The target, Holliday junction resolvase RuvC: MRFVGIDPSLHTGLVILSGQGKIIEAKEISKDGSDPARMNALIQEVTYYVQPDDFVAIEGFGYASQRGFLLGGIGWGMRMELYRRGVPYIDVAPSLVKKFAGAKGNANKEKVVLEVYKRWGFESDSNNVIDAFVLAQIARAAKTETKLIQAQKEVLNKLLK

The starting design, a 63-residue minibinder: SKKEELEFAKQQHESMFAFLYPEFMEMLKNAPPEKKEQVRKMIEAFLADFQAGMAAFEEALAQ

Computed backbone of the complex, before any changes:
Amino acid sequence: MRFVGIDPSLHTGLVILSGQGKIIEAKEISKDGSDPARMNALIQEVTYYVQPDDFVAIEGFGYASQRGFLLGGIGWGMRMELYRRGVPYIDVAPSLVKKFAGAKGNANKEKVVLEVYKRWGFESDSNNVIDAFVLAQIARAAKTETKLIQAQKEVLNKLLK
Amino acid sequence: SKKEELEFAKQQHESMFAFLYPEFMEMLKNAPPEKKEQVRKMIEAFLADFQAGMAAFEEALAQ
């Protein structure tokens, strides 16, 4: 079983881990053109990397009212495609992604990048890929016996209840 | 202008709904009986998210 993290955006972060936590894919995906064709192309390419036996963690919606057209639509389109393919997924709120990385839920992106490097030795110039990496680790932790610090256990308890 | 930018963003939000909503309705139509409730809950969450976005645009445009 592989573990997939998806951070939906115009520059979608995608990370795929092996069962042992080795990186199979780590990339940022974007498409040119105008919507809705651009959004559909993005959704199709990102979900093309997903295999039937994968377990996915996808960044969930904050409940803030300022959500833009692009984030909501891309994220819902990806969830639709995962459903159509029968690929199981969990939604992970942005604050829980940061907490699982070892940062506070309201931490800035620089703090999250630092914590990810300290914890896993993983680096990327893309914050979206950093977030997708943490999401993939959450997916892996949900399905395997991994060593977790207390903050990570608390995140999983909220997600799996 | 800021108002023009908000109107454009609202129109794109509506265009996204017009693109996705028929796809969700087709999913519901084709879902096997044991998955119908799961699909309905997805559609309810999608509609709630869309309506929250519309409310935010309407509030911003009223200022």
């Amino acid at each position: 079983m592989r573990f997939v993290g998806i951070d939906p955006s115009l520059h979608t972060g995608l990370v795929i881990l092996s069962g042992q936590g080795k990186i199979i894919e780590a990339k940022e995906i974007s498409k040119d053109g105008s919507d809705p064709a651009r959004m559909n192309a993005l959704i199709q390419e990102v979900t093309y990397y997903v295999q039937p036996d994968d377990f996915v963690a996808i960044e969930g919606f904050g409940y803030a009212s300022q959500r833009g057209f692009l984030l909501g639509g891309i994220g819902w389109g990806m969830r639709m495609e995962l459903y159509r393919r029968g690929v199981p997924y969990i939604d992970v709120a942005p604050s829980l992604v940061k907490k699982f990385a070892g940062a506070k839920g309201n931490a800035n992106k620089e703090k999250v990048v630092l914590e990810v490097y300290k914890r896993w030795g993983f680096e990327s110039d893309s914050n979206n890929v950093i977030d997708a990496f943490v999401l993939a680790q959450i997916a892996r932790a949900a399905k395997t016996e991994t060593k977790l610090i207390q903050a990570q256990k608390e995140v999983l308890n909220k997600l799996l209840k | 202008s800021k108002k023009e930018e908000l109107e454009f963003a609202k129109q794109q939000h509506e265009s996204m709904f017009a693109f996705l909503y028929p796809e969700f309705m087709e999913m519901l139509k084709n879902a096997p009986p044991e998955k119908k409730e799961q699909v309905r809950k997805m559609i309810e969450a999608f509609l709630a998210d869309f309506q929250a976005g519309m409310a935010a645009f309407e509030e911003a445009l009223a200022q």

The site combined a helical surface, including target M39, G73, W76, M80, Y83 and R84, with loops carrying target D35 and Q66 through F69. The binder's first helix ran from target F69 to Y83, and its second lay against target Y83 and W76. All structures and binding outcomes here were computed, and none was measured.

Engagement with the target likely faded in the M27Q mutant. In the first helix, binder M27 had rested on target M80 and Y83. The mutant could not be placed reliably, but a polar amide plausibly suited these greasy neighbors less than methionine did. The starting design remained the parent sequence, the best so far and the basis for the next mutant.

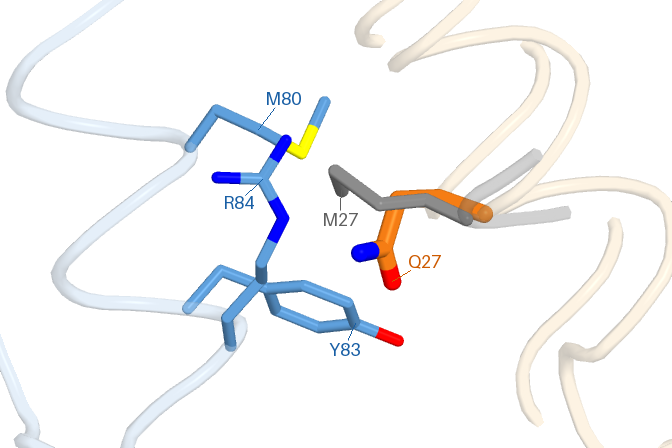
Binder M27Q beside target M80, Y83 and R84, with the old side chain gray, the new one orange and target residues blue. Throughout, dashed lines are the polar contacts of just the one model drawn; the text follows the consensus of the predictions, so the two can differ.

With Q12F/F19M/A45T, predicted binding went down. Binder Q12 had grazed target D35, F19 had covered target P36 and N40, and A45 had met target W76. Without a dependable model of the new complex, no single replacement could be blamed, and none was kept.

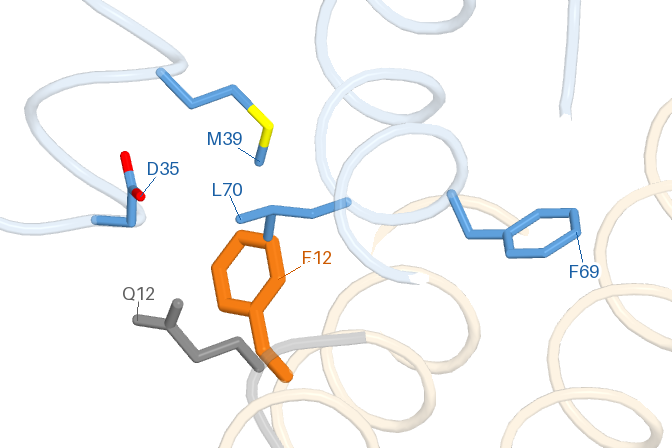
Binder Q12F near target D35, M39, F69 and L70.

There was reason to expect that H13W/M16I/F19I/K35Y made binding weaker. The replacements altered both ends of the interface, where binder H13, M16 and F19 had spanned target F69, M39 and P36, and binder K35 had reached target Y83. The mutant's placement was uncertain, leaving the cause open, and the parent sequence stood.

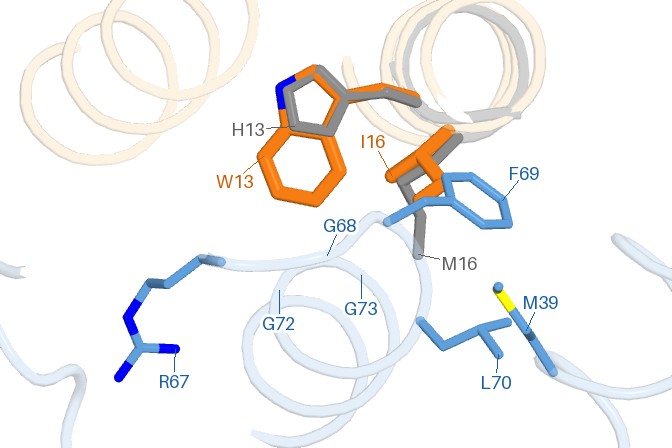
Binder M16I and H13W, laid onto the earlier design's pose, near target M39, F69, L70 and G73.

The sequence containing F24L/M27T/F46N was predicted to bind more loosely. Binder F24 and F46 had both leaned on target W76, and binder F24 and M27 on target M80. No trustworthy pose emerged, though smaller or more polar side chains probably covered this hydrophobic patch less well. The set was dropped.

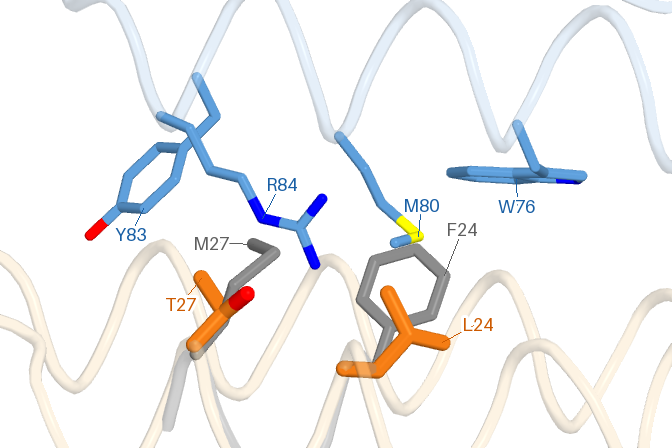
Binder M27T and F24L, laid onto the earlier design's pose, with target W76, M80, Y83 and R84.

The A45L mutant's engagement likely remained steady. In the second helix, leucine touched target W76 just as alanine had, so the extra carbons apparently added little. Alanine stayed.

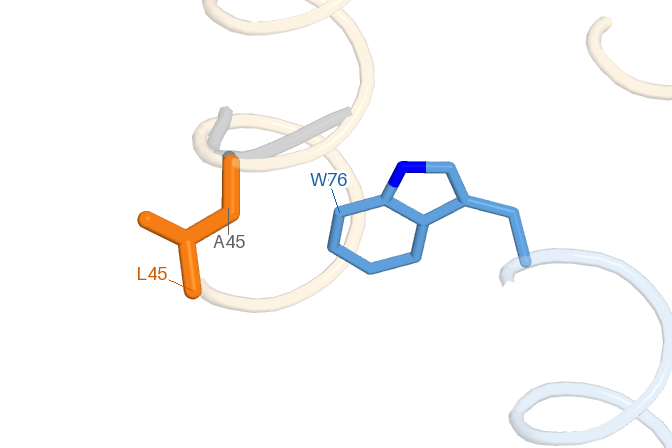
Binder A45L beside target W76.

When V39T was made, modelled binding went up. Binder V39, in the second helix, had simply lain against target Y83. Threonine, similar in shape but bearing a hydroxyl, kept that contact and added hydrogen bonding to the tyrosine, partly through backbone. Elsewhere, binder M42 met target W76, D49 bonded to target Y63 and A56 reached target F69, which binder M16 left. The new polar contacts may have driven the gain, and V39T entered the parent sequence.

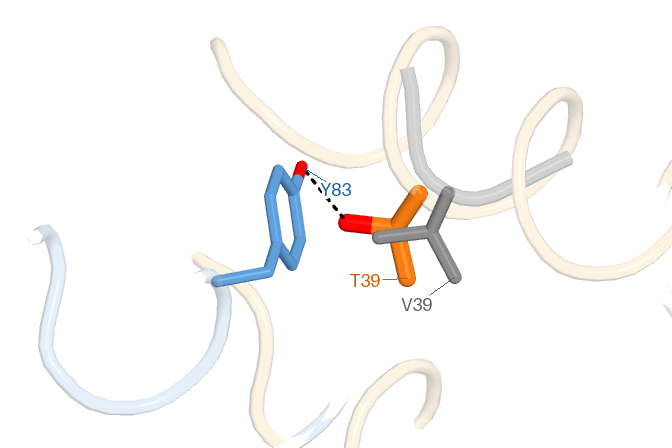
Binder V39T beside target Y83.

E23N/E44A/F46L/F57L gave reason to expect far weaker binding. Binder E23 had formed a salt bridge with target R84, F46 had adjoined target W76, and F57 target Q66, while binder E44 had no regular partner. Losing a charge pair and aromatic bulk together may have been costly, but the mutant had no reliable pose to confirm it and was discarded.

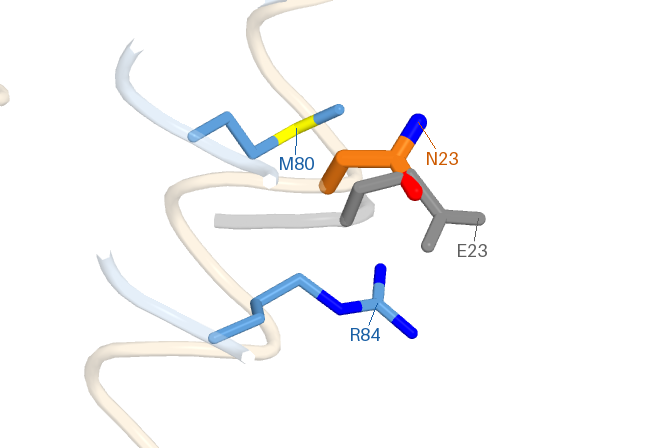
Binder E23N with target M80 and R84.

The sequence containing A45G was computed to bind more loosely. Alanine's methyl group had rested on target W76, which glycine scarcely reached. Glycine also tends to destabilize helices, so either effect could have mattered in this background. The parent sequence was unchanged.

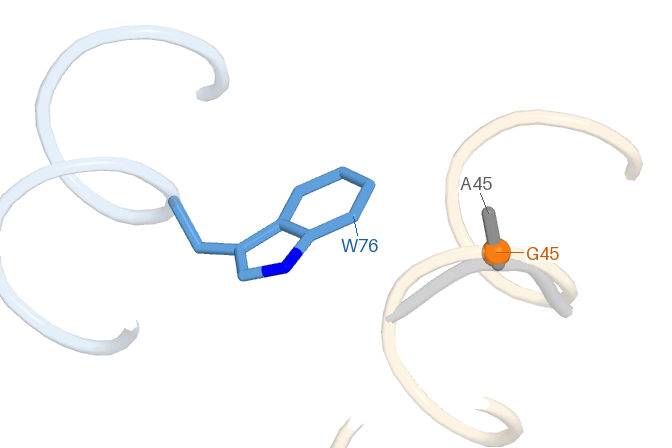
Binder A45G beside target W76.

Engagement likely intensified with H13D. Histidine in the first helix had only leaned on target F69. Aspartate retained that contact, reached target L70 and hydrogen-bonded to the backbone of target F69, although binder A56 lost touch with that residue. A short carboxylate is a good acceptor for backbone NH groups, which probably suited this loop. H13D was carried forward.

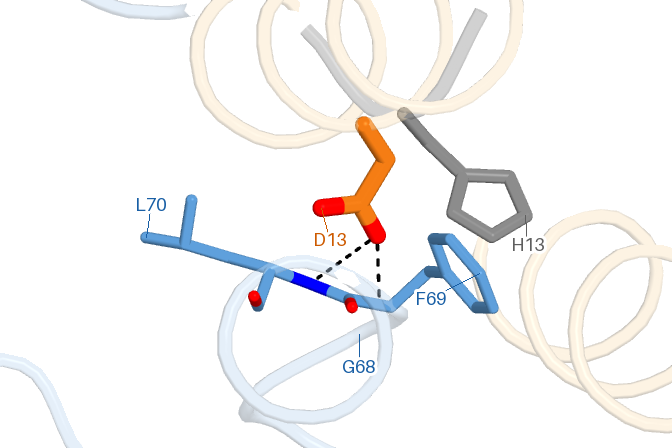
Binder H13D with target G68, F69 and L70.

With F46L alone, predicted binding went down sharply. Leucine still touched target W76, but binder M42 lost that tryptophan and binder D49 lost target Y63. In this parent sequence, the phenyl ring may have held the second helix in position for its neighbors. Phenylalanine stayed.

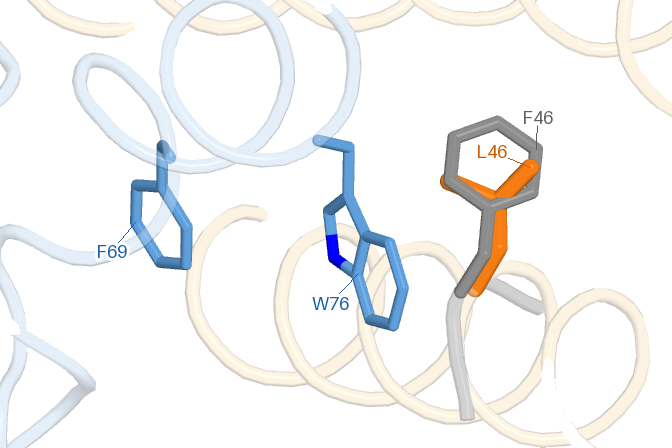
Binder F46L with target F69 and W76.

There was reason to expect that M27I/A56S/E58D made binding stronger. Binder I27 met target M80, Y83 and R84, as methionine had. Binder position 56 went from grazing target S65 to grazing Q66, and position 58 remained without a steady partner. Binder L20 gained target W76, while D49 lost target Y63. These shifts did not clearly explain the improvement, but all three replacements joined the parent sequence.

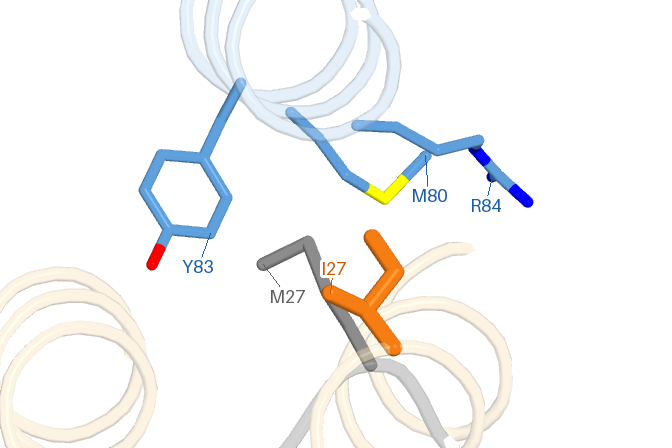
Binder M27I with target M80, Y83 and R84.

The sequence containing M16I/E23Q/A45G/F46L was predicted to bind more tightly. Binder I16 kept target M39 and traded target P36 and G73 for D35, F69 and L70. Binder Q23 replaced the salt bridge to target R84 with a hydrogen bond, G45 hardly reached target W76, and L46 spanned target W76 and F69. Binder L6 also gained target R67. All four replacements were kept. Since A45G and F46L had each hurt alone, their effects apparently depended on the surrounding sequence, perhaps on repacking around target F69.

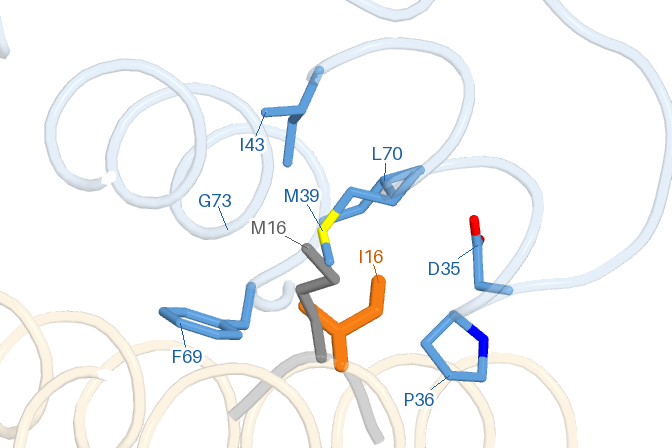
Binder M16I among target D35, P36, M39, F69, L70 and G73.

The Q23N/L46M/D49I mutant's engagement likely faded a great deal. Binder N23 still bonded to target R84, and M46 still spanned target F69 and W76. Binder I49, however, could not accept the hydrogen bond that aspartate had taken from target W76, and contacts with target R67, D35 and L70 were lost elsewhere. The missing tryptophan bond was a plausible cause, though not an isolated one. The parent sequence stood.

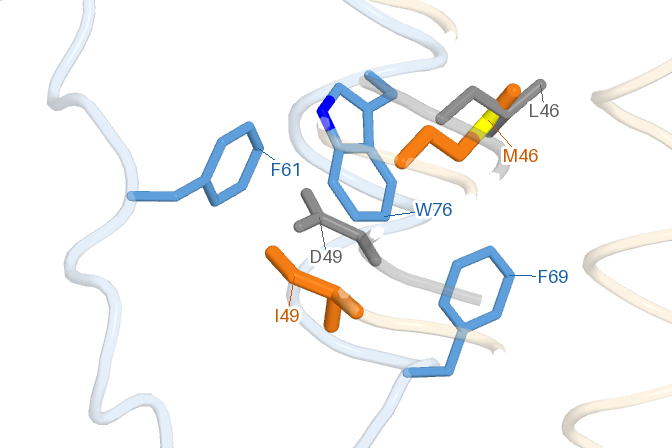
Binder D49I and L46M with target F61, F69 and W76.

When Q12T/E34A/T39V was made, computed binding went up. Binder T12 gave up glutamine's bond to the backbone of target D35, position 34 had no lasting contact either way, and V39 returned from hydrogen bonding to nonpolar contact with target Y83. Meanwhile, binder Q23 and I27 settled against target R84, and K35 exchanged a backbone bond with target Y83 for packing. Closer packing may have outweighed the lost bonds. The set was adopted, undoing V39T.

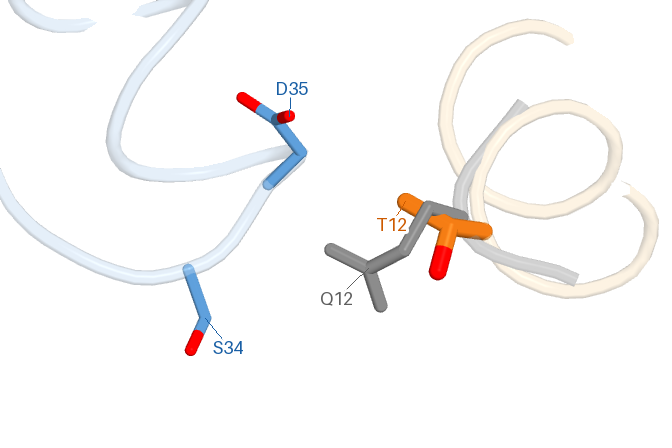
Binder Q12T with target S34 and D35.

L20Y/Q23Y/L46Y gave reason to expect much weaker binding. Binder L20 had sat among target M39, G73 and M80, whereas tyrosine kept target M39 but reached toward N40 and I43. Binder Y23 bonded to target E81 and R84, and Y46 added target G73, yet D13 lost its bond to the backbone of target F69. The bulky rings probably shifted the binder on the site despite their new contacts, and none was kept.

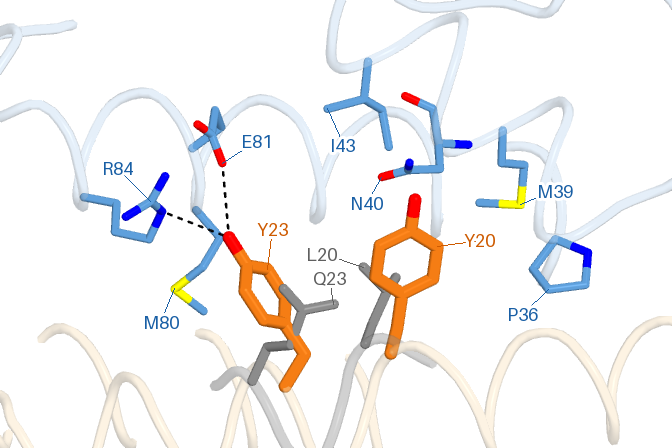
Binder L20Y and Q23Y with target M39, N40, I43, M80, E81 and R84.

The sequence containing I27L/S56A/F57L was modelled as binding with about unchanged tightness. Binder L27 retained target Y83 but not M80 or R84, A56 lost serine's hold on target R67 and G68, and L57 kept only target G68. The lost contacts seemed dispensable, but with no gain the parent sequence stayed.

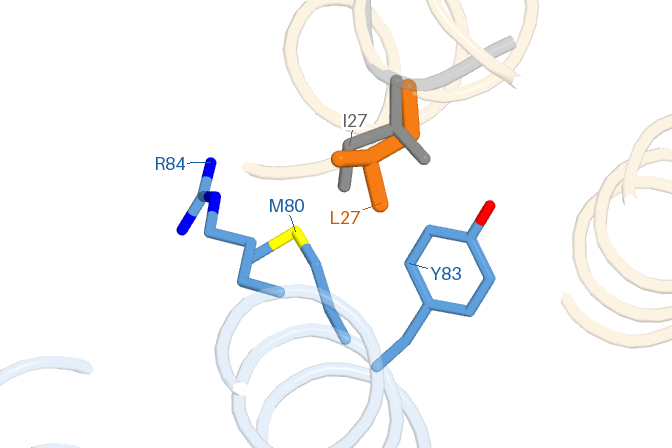
Binder I27L with target M80, Y83 and R84.

For I27M/K29E/A34E/K41R, engagement likely held steady. Binder M27 covered target M80 and Y83, though it lacked isoleucine's contact with target R84. The other positions had no stable partner before or after, which may explain why the altered charges mattered little. These replacements were not carried forward.

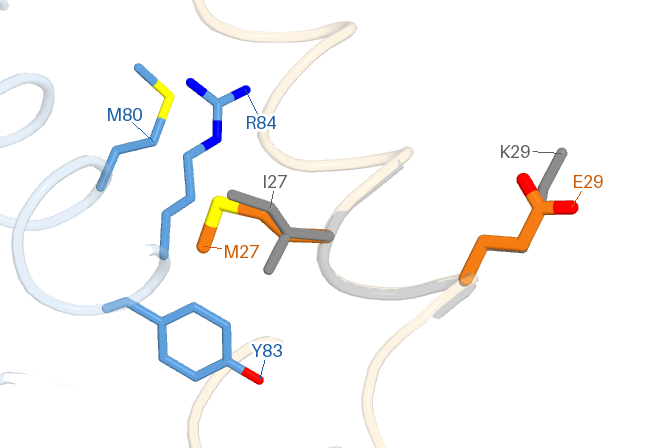
Binder I27M and K29E, shown with target M80, Y83 and R84.

With I16A/F17M/G45L, predicted binding went down steeply. Binder I16 had filled the space among target D35, P36, M39, F69 and L70, of which alanine reached only M39 and F69. Binder M17 kept target F69 and L45 gained fuller contact with target W76, but M42 lost that tryptophan and S56 lost its bond to target G68. An underfilled space at binder position 16 was a reasonable suspect, although the other replacements may have contributed. The mutant was set aside.

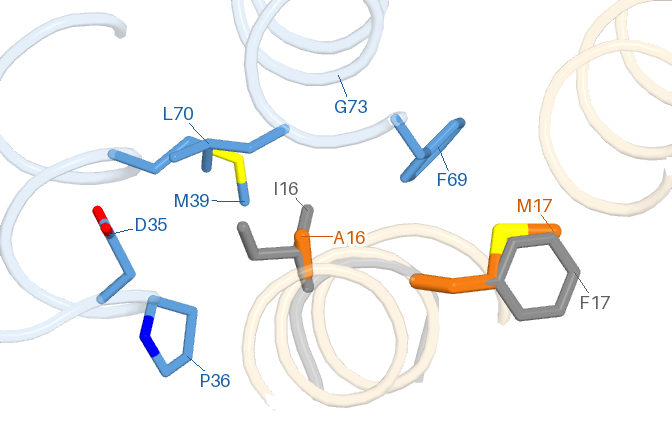
Binder I16A and F17M with target D35, P36, M39, F69, L70 and G73.

There was reason to expect that E44A made binding neither stronger nor weaker. Neither side chain at this second-helix position made sustained contact with the target, so the charge seemed unimportant there. The parent sequence kept glutamate.

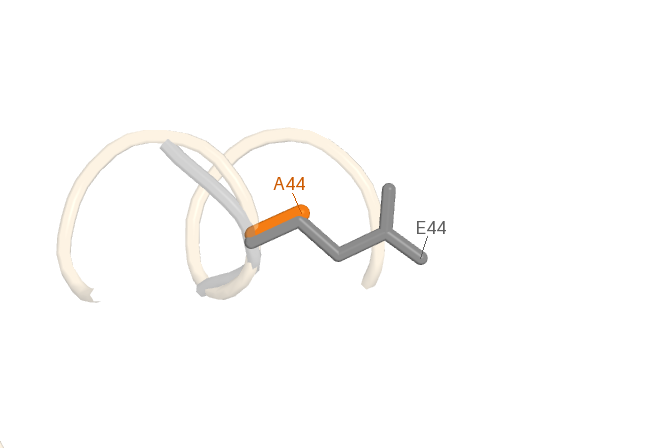
Binder E44A, with no target residue near enough to be drawn.

The best design overall was this sequence: SKKEELEFAKQTDESIFAFLYPQFMEILKNAPPAKKEQVRKMIEGLLADFQAGMASFDEALAQ

It carried Q12T/H13D/M16I/E23Q/M27I/E34A/A45G/F46L/A56S/E58D, had a confidently modelled interface, and was predicted to bind far better than the start.

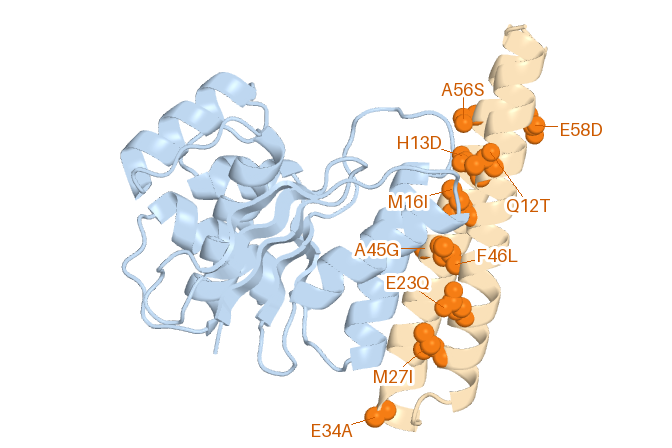
The whole final complex, with the target pale blue, the binder pale orange and side chains that differ from the start as orange spheres.

Taken together, the predictions favored a hydrophobic binder face with well-placed polar groups. On the first helix, this meant substantial nonpolar side chains at 16, 17, 19 and 20 around target M39 and F69, phenylalanine at 24 over target W76 and M80, and isoleucine, leucine or methionine at 27 beside target Y83. On the second, it meant valine or threonine at 39 against target Y83, and nonpolar residues at 42 and 46 against target W76. The favored polar groups were binder D13 at the backbone of target F69 and L70, binder D49 at target W76, and glutamine or glutamate at binder 23 facing target R84. Of these three positions, only 13 was tested alone.

The predictions disfavored glutamine at binder 27, along with combinations that shrank 16 to alanine, made 49 nonpolar, or crowded 20, 23 and 46 with tyrosines. Binder positions 29, 34, 41 and 44 appeared tolerant of change. Glycine at binder 45 and leucine at 46 were favored only in the company of other replacements, so neither was a safe choice alone.